A phenylalanine on one helix of our target, a bacterial enzyme of the adenylate kinase family, sits in the middle of the site we want to cover. Our 63-residue minibinder meets it with both of its helices, while a long N-terminal loop runs over the neighbouring surface.

Here is the target: MTLLNELGQRICILGPSNSGKSTLATKLGEKLNISVCHLDQLAHIPGTNWERRDEKEFAADQDVFLEKESWIIEGNYSFCMPQRFAKATSLIWVDPNFLGCCFRYISRCIKNDRNRPGRLKDATNEFSFEMFNLILFKYPKIRQKHKAILSGYTFPLLYIYSMKGLNQYYIKWGLKR

And here is the starting binder: MRRDENGKFPPLEDDDLELMASLQRTIAERLKTAGGATAAELRFLRAAVEFLLRRDERQLREA

That phenylalanine is the target's F103. We go through a ranked series of mutants, each made from the best design so far, which I call the template, and compared with it. All the structures and binding outcomes I describe are computed, and none has been measured.

We begin with P11T/L12E/A48R, which ranks far worse. In the template, the binder's P11 only grazes target N97, L12 lies against target N97 and L99, and A48, on helix 2, rests on target F132. The mutant cannot be placed with confidence. Putting charges at two nonpolar contacts is a plausible cause, though we cannot separate the substitutions.

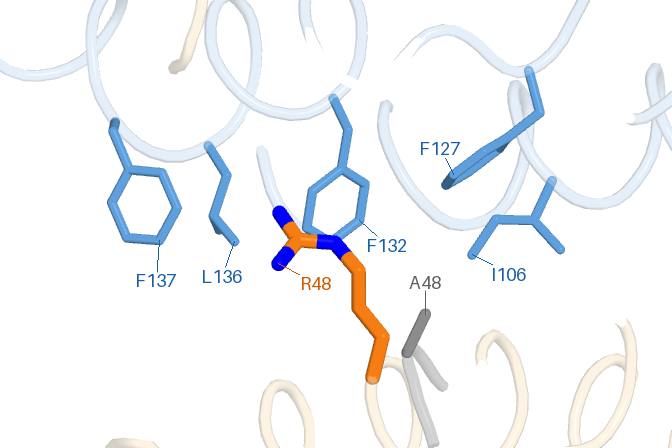
A48R, with the mutant laid onto the template's pose, showing the old side chain in gray, the new one in orange and target residues including F132, L136 and F137 in blue. These views use one predicted model apiece and draw its polar contacts as dashes; the text follows the consensus of the predictions, so the two can differ.

Now take L52V alone. Predicted affinity is much lower. The binder's L52 reaches from helix 2 into a hydrophobic patch formed by the target's C102, F103, F132 and L136, and with valine no reliable pose emerges. Valine is shorter, branches close to the backbone and suits a helix less well, so I infer that being hydrophobic is not enough here.

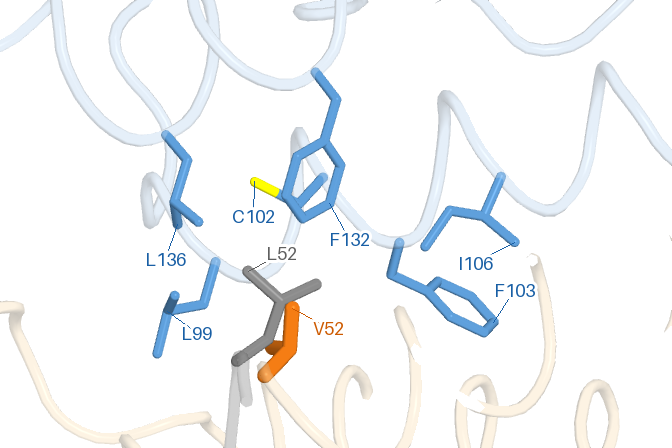
L52V among target residues C102, F103, F132 and L136.

With E5L/L45Q/L52F, predicted binding is essentially unchanged. Phenylalanine at binder position 52 keeps the leucine's partners and adds target L99. On the same helix, Q45 lies against target I106 and F127, as L45 does. In the loop, L5 settles on target W93 and K147, where E5 only brushes K147, while P10 loses its contact with target D95. Position 52 seems to have room for a larger hydrophobic residue, at least in this company, but we keep the template.

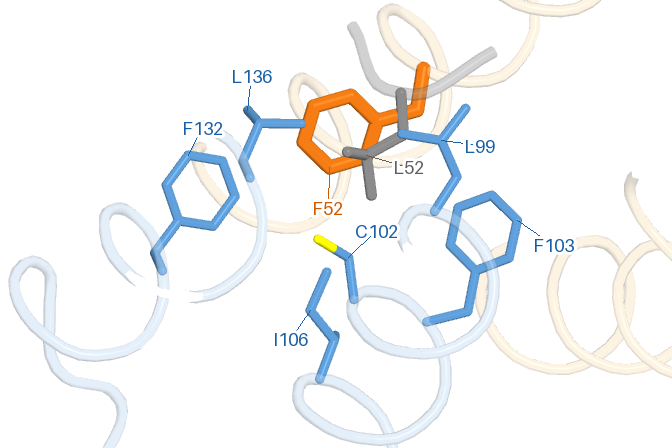
L52F with target residues L99, C102, F103, F132 and L136.

Next comes D16E, which is expected to hurt badly. The binder's D16, on helix 1, sits against target G100 and forms a salt bridge with target R104. Glutamate keeps the charge and adds just one methylene, yet this mutant has no trustworthy placement. The contacts do not explain so large an effect.

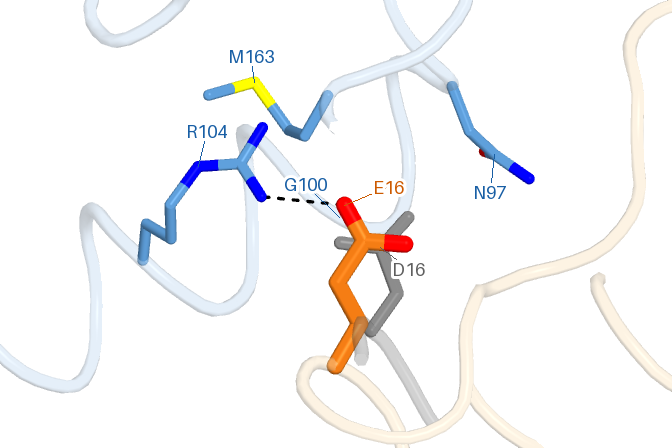
D16E beside target residues G100 and R104.

For L19E/L52M, predicted binding is sharply reduced. The template's L19, on helix 1, covers target F103, R104 and S107, and L52 approaches F103 from helix 2. The mutant's position on the target is uncertain. A carboxylate may be a poor neighbour for the aromatic ring, and methionine may fill the patch differently, but either could be responsible.

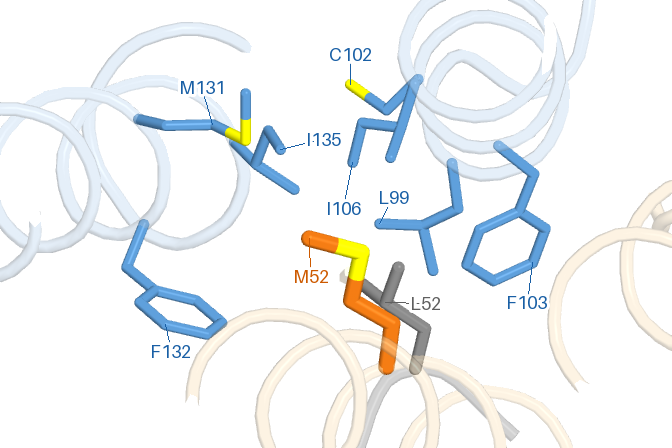
L52M surrounded by target residues including C102, F103 and F132.

D16P/L42F gives a far lower predicted affinity. The binder's L42, on helix 2, has no lasting contact with the target, whereas D16 pairs with target R104. We have no convincing pose for the mutant. I suspect the proline, which cannot form that salt bridge and restricts the backbone, although an effect of F42 cannot be excluded.

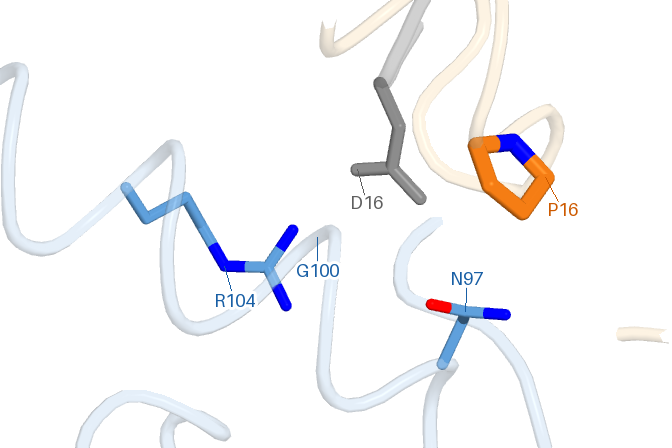
D16P, with the mutant laid onto the template's pose, near target residues N97, G100 and R104.

L19A, by itself, ranks worse. Alanine suits a helix, but it has only a methyl group to offer where the binder's leucine spans the target's F103, R104 and S107. We get no dependable pose, and the loss of nonpolar surface is the likely reason.

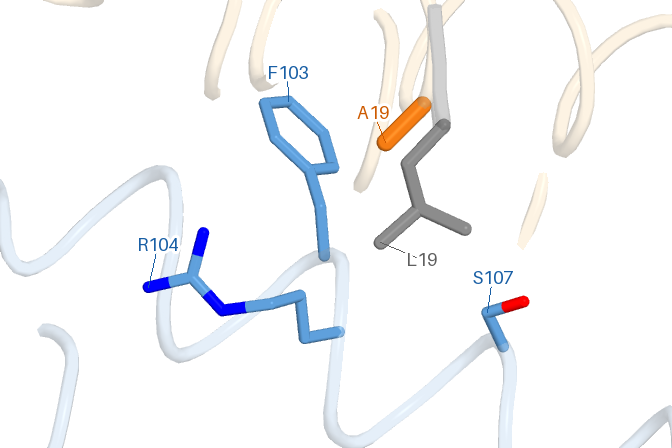
L19A opposite target residues F103, R104 and S107.

Over on helix 2, F44M is expected to help. The binder's F44 lies against target F127 and F129, and methionine keeps both partners, so the contacts alone do not account for the gain. Perhaps a flexible chain fits between two aromatic rings more easily than another rigid ring does. This mutant becomes the template.

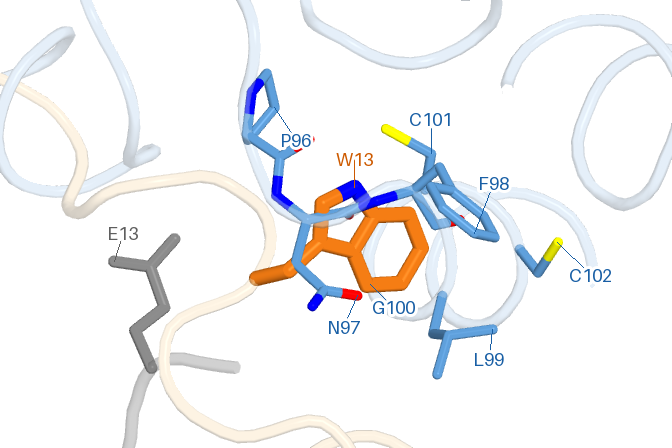
E13W, with the mutant laid onto the template's pose, near target residues N97, F98, L99 and G100.

I have run ahead by one mutant, so let me put it in its place. Just before F44M, and made from the starting binder, comes E13W/T26Y, which ranks far worse. The binder's loop residue E13 lies along target S162 and M163 and hydrogen bonds to the backbone of M163 and K164, while T26, on helix 1, hardly reaches target I110. The mutant does not settle into a credible pose. Tryptophan cannot accept hydrogen bonds as a carboxylate does, which makes it the likelier culprit, but the tyrosine may contribute. From here we continue with F44M in the template.

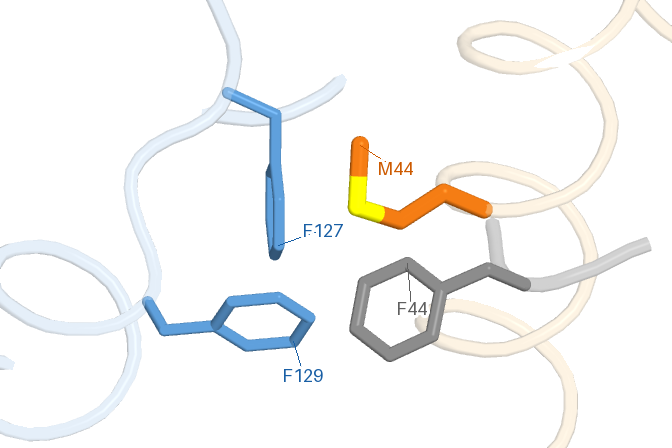
F44M with target residues F127 and F129.

With L23F/R30L, predicted affinity is much lower. Both positions are on the binder's helix 1, where L23 fits against target F103, I106 and S107, and R30 hydrogen bonds to the backbone of target I110. The mutant cannot be reliably placed. A phenyl ring may crowd the space at 23, and a leucine side chain at 30 cannot make the hydrogen bond; we cannot tell which matters more.

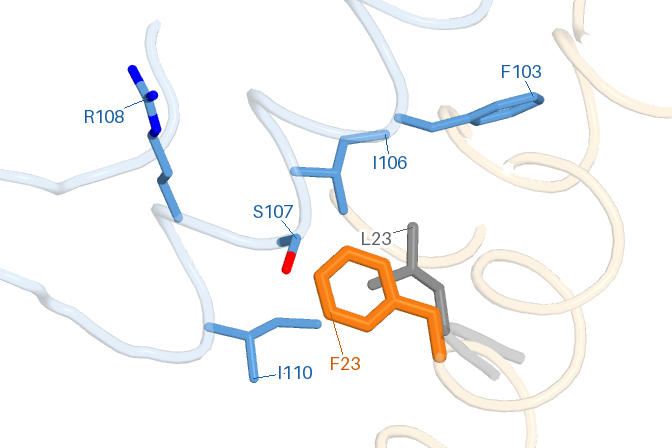
L23F, with the mutant laid onto the template's pose, against target residues F103, I106 and S107.

Consider R2H/T38E/R55T. Predicted binding is improved. Binder positions 2, in the loop, and 38, on helix 2, make no persistent target contact before or after. Further along helix 2, R55 lies against target L136 and F137, and the threonine that replaces it touches target L99 instead. A small uncharged residue may suit those nonpolar surroundings, and a more negative binder may suit a target rich in lysine and arginine. No single substitution can take the credit, and all three enter the template.

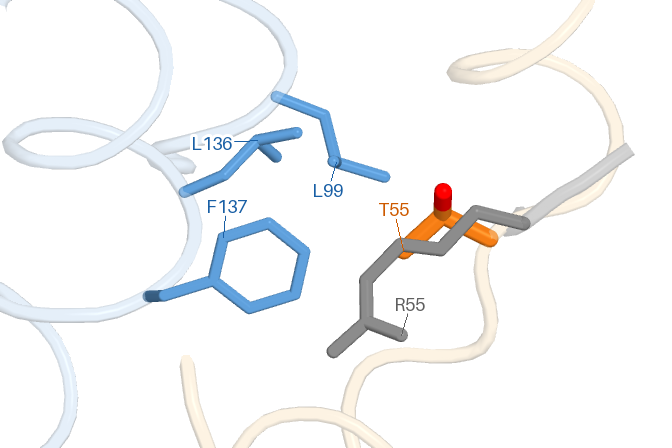
R55T with target residues L99, L136 and F137.

Then we have P10V/D16E, and it ranks far better. In the binder's loop, V10 keeps the proline's backbone hydrogen bond to target N97 and its contact with target Y161, but leaves P96. E16 does what D16 does, resting on target G100 and pairing with R104. The larger changes are elsewhere: binder F9 comes away from target F98, P140 and R143, while binder H2 now lies against target D95 and hydrogen bonds to the backbone of D95 and P96.

Remember that D16E alone ranks far worse in the starting binder, so its effect appears to depend on context. My inference is that removing the proline lets the loop rearrange, though valine is not tested on its own. We carry both substitutions forward.

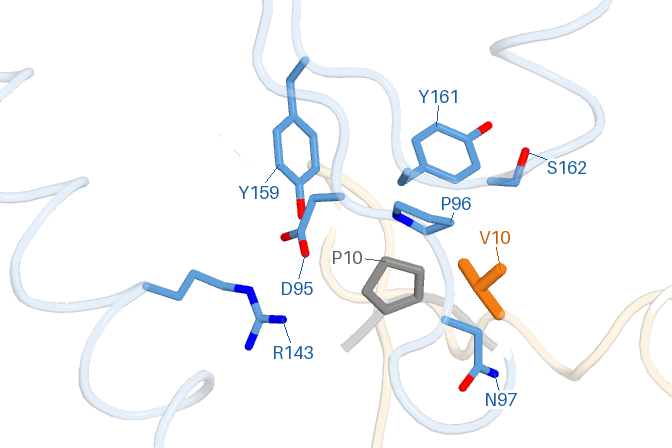
P10V near target residues D95, P96, N97 and Y161.

L45P is expected to hurt a great deal. The template's L45 touches target I106, I110 and F127; proline keeps I110 and F127 but loses I106. It also lacks the amide hydrogen that the middle of a helix needs. Since glutamine is tolerated here in an earlier triple mutant, I read this as a strained helix and too short a reach, more than as a strict need for leucine.

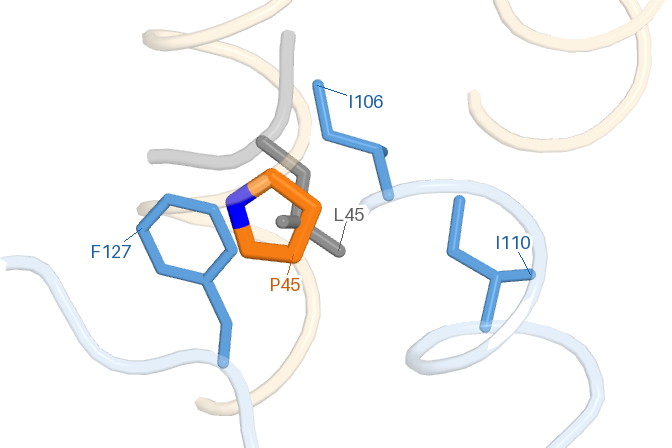
L45P facing target residues I106, I110 and F127.

For H2R/E13D/E41F, predicted binding is greatly reduced. In the template, H2 hydrogen bonds to the backbone of target D95, P96, N97 and Y161, and E13 to target S162 and the backbone of K164. E41, on helix 2, bonds to the backbone of target F127, although it sits near the like charge of target D113. The mutant's pose is unresolved. Arginine may not fit where histidine does, aspartate may fall short, and phenylalanine has no polar side chain, so any of the three could be costly.

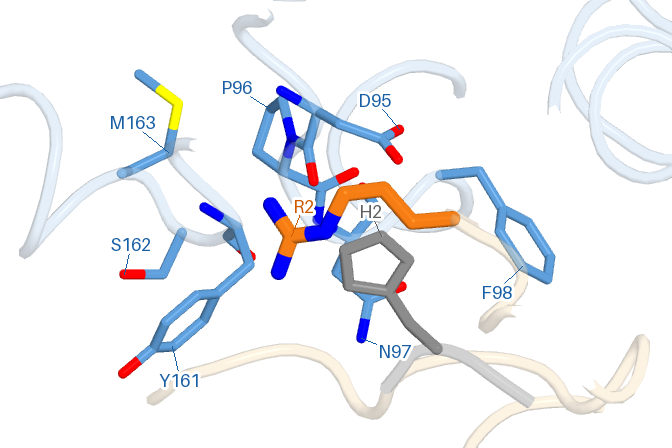
H2R, with the mutant laid onto the template's pose, among target residues D95, P96, N97 and Y161.

L12Y/E16L ranks far worse. Tyrosine at binder position 12 stays on target N97 but loses L99. Leucine at 16 touches target G100 and F103, and the salt bridge to R104 is gone. Elsewhere, binder L53 gains a contact with target F103, while H2 loses its hold on target D95 and its hydrogen bond to P96. The extra nonpolar contact with F103 apparently does not make up for these losses.

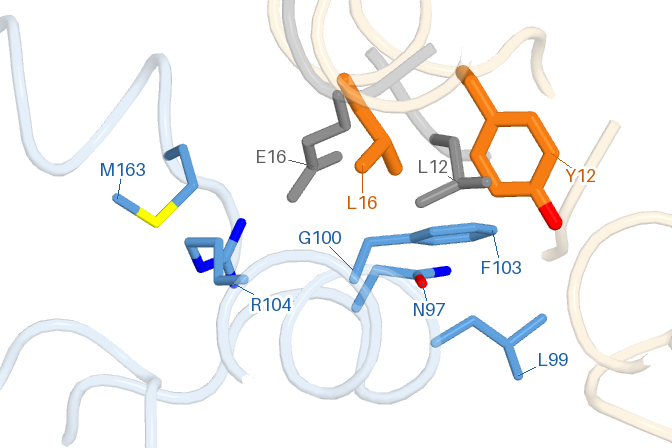
E16L and L12Y with target residues N97, L99, G100, F103 and R104.

With M20F/L45W, predicted affinity is far lower. On the binder's helix 1, F20 meets target F103 just as methionine does. On helix 2, W45 keeps target I106 and I110 and adds C109 and S128, but gives up F127. Its neighbour M44 loses target F129, while binder D56 gains L99. The bulky indole may push the helix off those two phenylalanines, though F20 could share the blame.

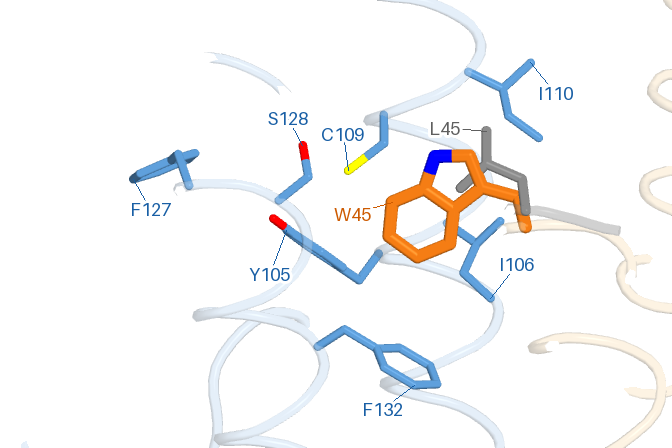
L45W among target residues I106, C109, I110, F127 and S128.

The best design of the series is therefore the P10V/D16E mutant, which in full is R2H/P10V/D16E/T38E/F44M/R55T. It ranks far better than the starting binder, and its interface is predicted with confidence.

Here is its sequence: MHRDENGKFVPLEDDELELMASLQRTIAERLKTAGGAEAAELRMLRAAVEFLLRTDERQLREA

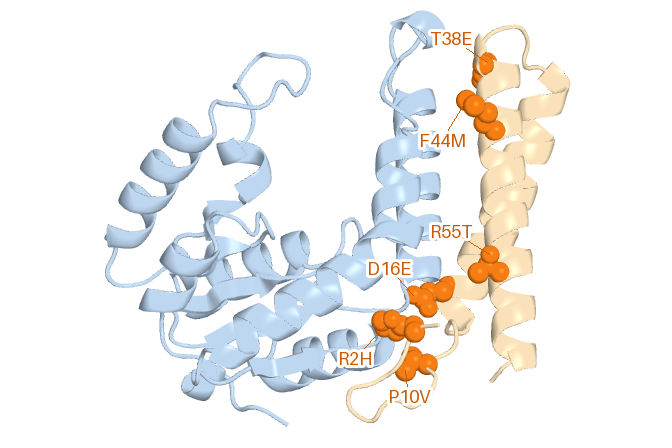
The whole final complex, with the target in pale blue, the binder in pale orange and the side chains that differ from the start as orange spheres.

So what does this target want from a binder? The predictions favour well-fitted hydrophobic side chains around its F103 and I106: leucine at binder positions 19 and 23, and leucine or perhaps phenylalanine at 52. Along helix 2 they favour methionine over phenylalanine at 44, and the best design has leucine at 45, alanine at 48 and threonine at 55. Around that core, they favour an acid at 16 to pair with target R104, its preferred length depending on context, and a loop in which H2, V10, L12 and E13 meet the target's D95 to L99 and Y161 to K164.

They argue against shrinking the leucines at 19 and 52 and against proline within the helices. Less certainly, because those substitutions come in groups, they also disfavour charges at nonpolar contacts, large aromatic rings at 23 and 45, and replacing the side chains that hydrogen bond to the target's backbone.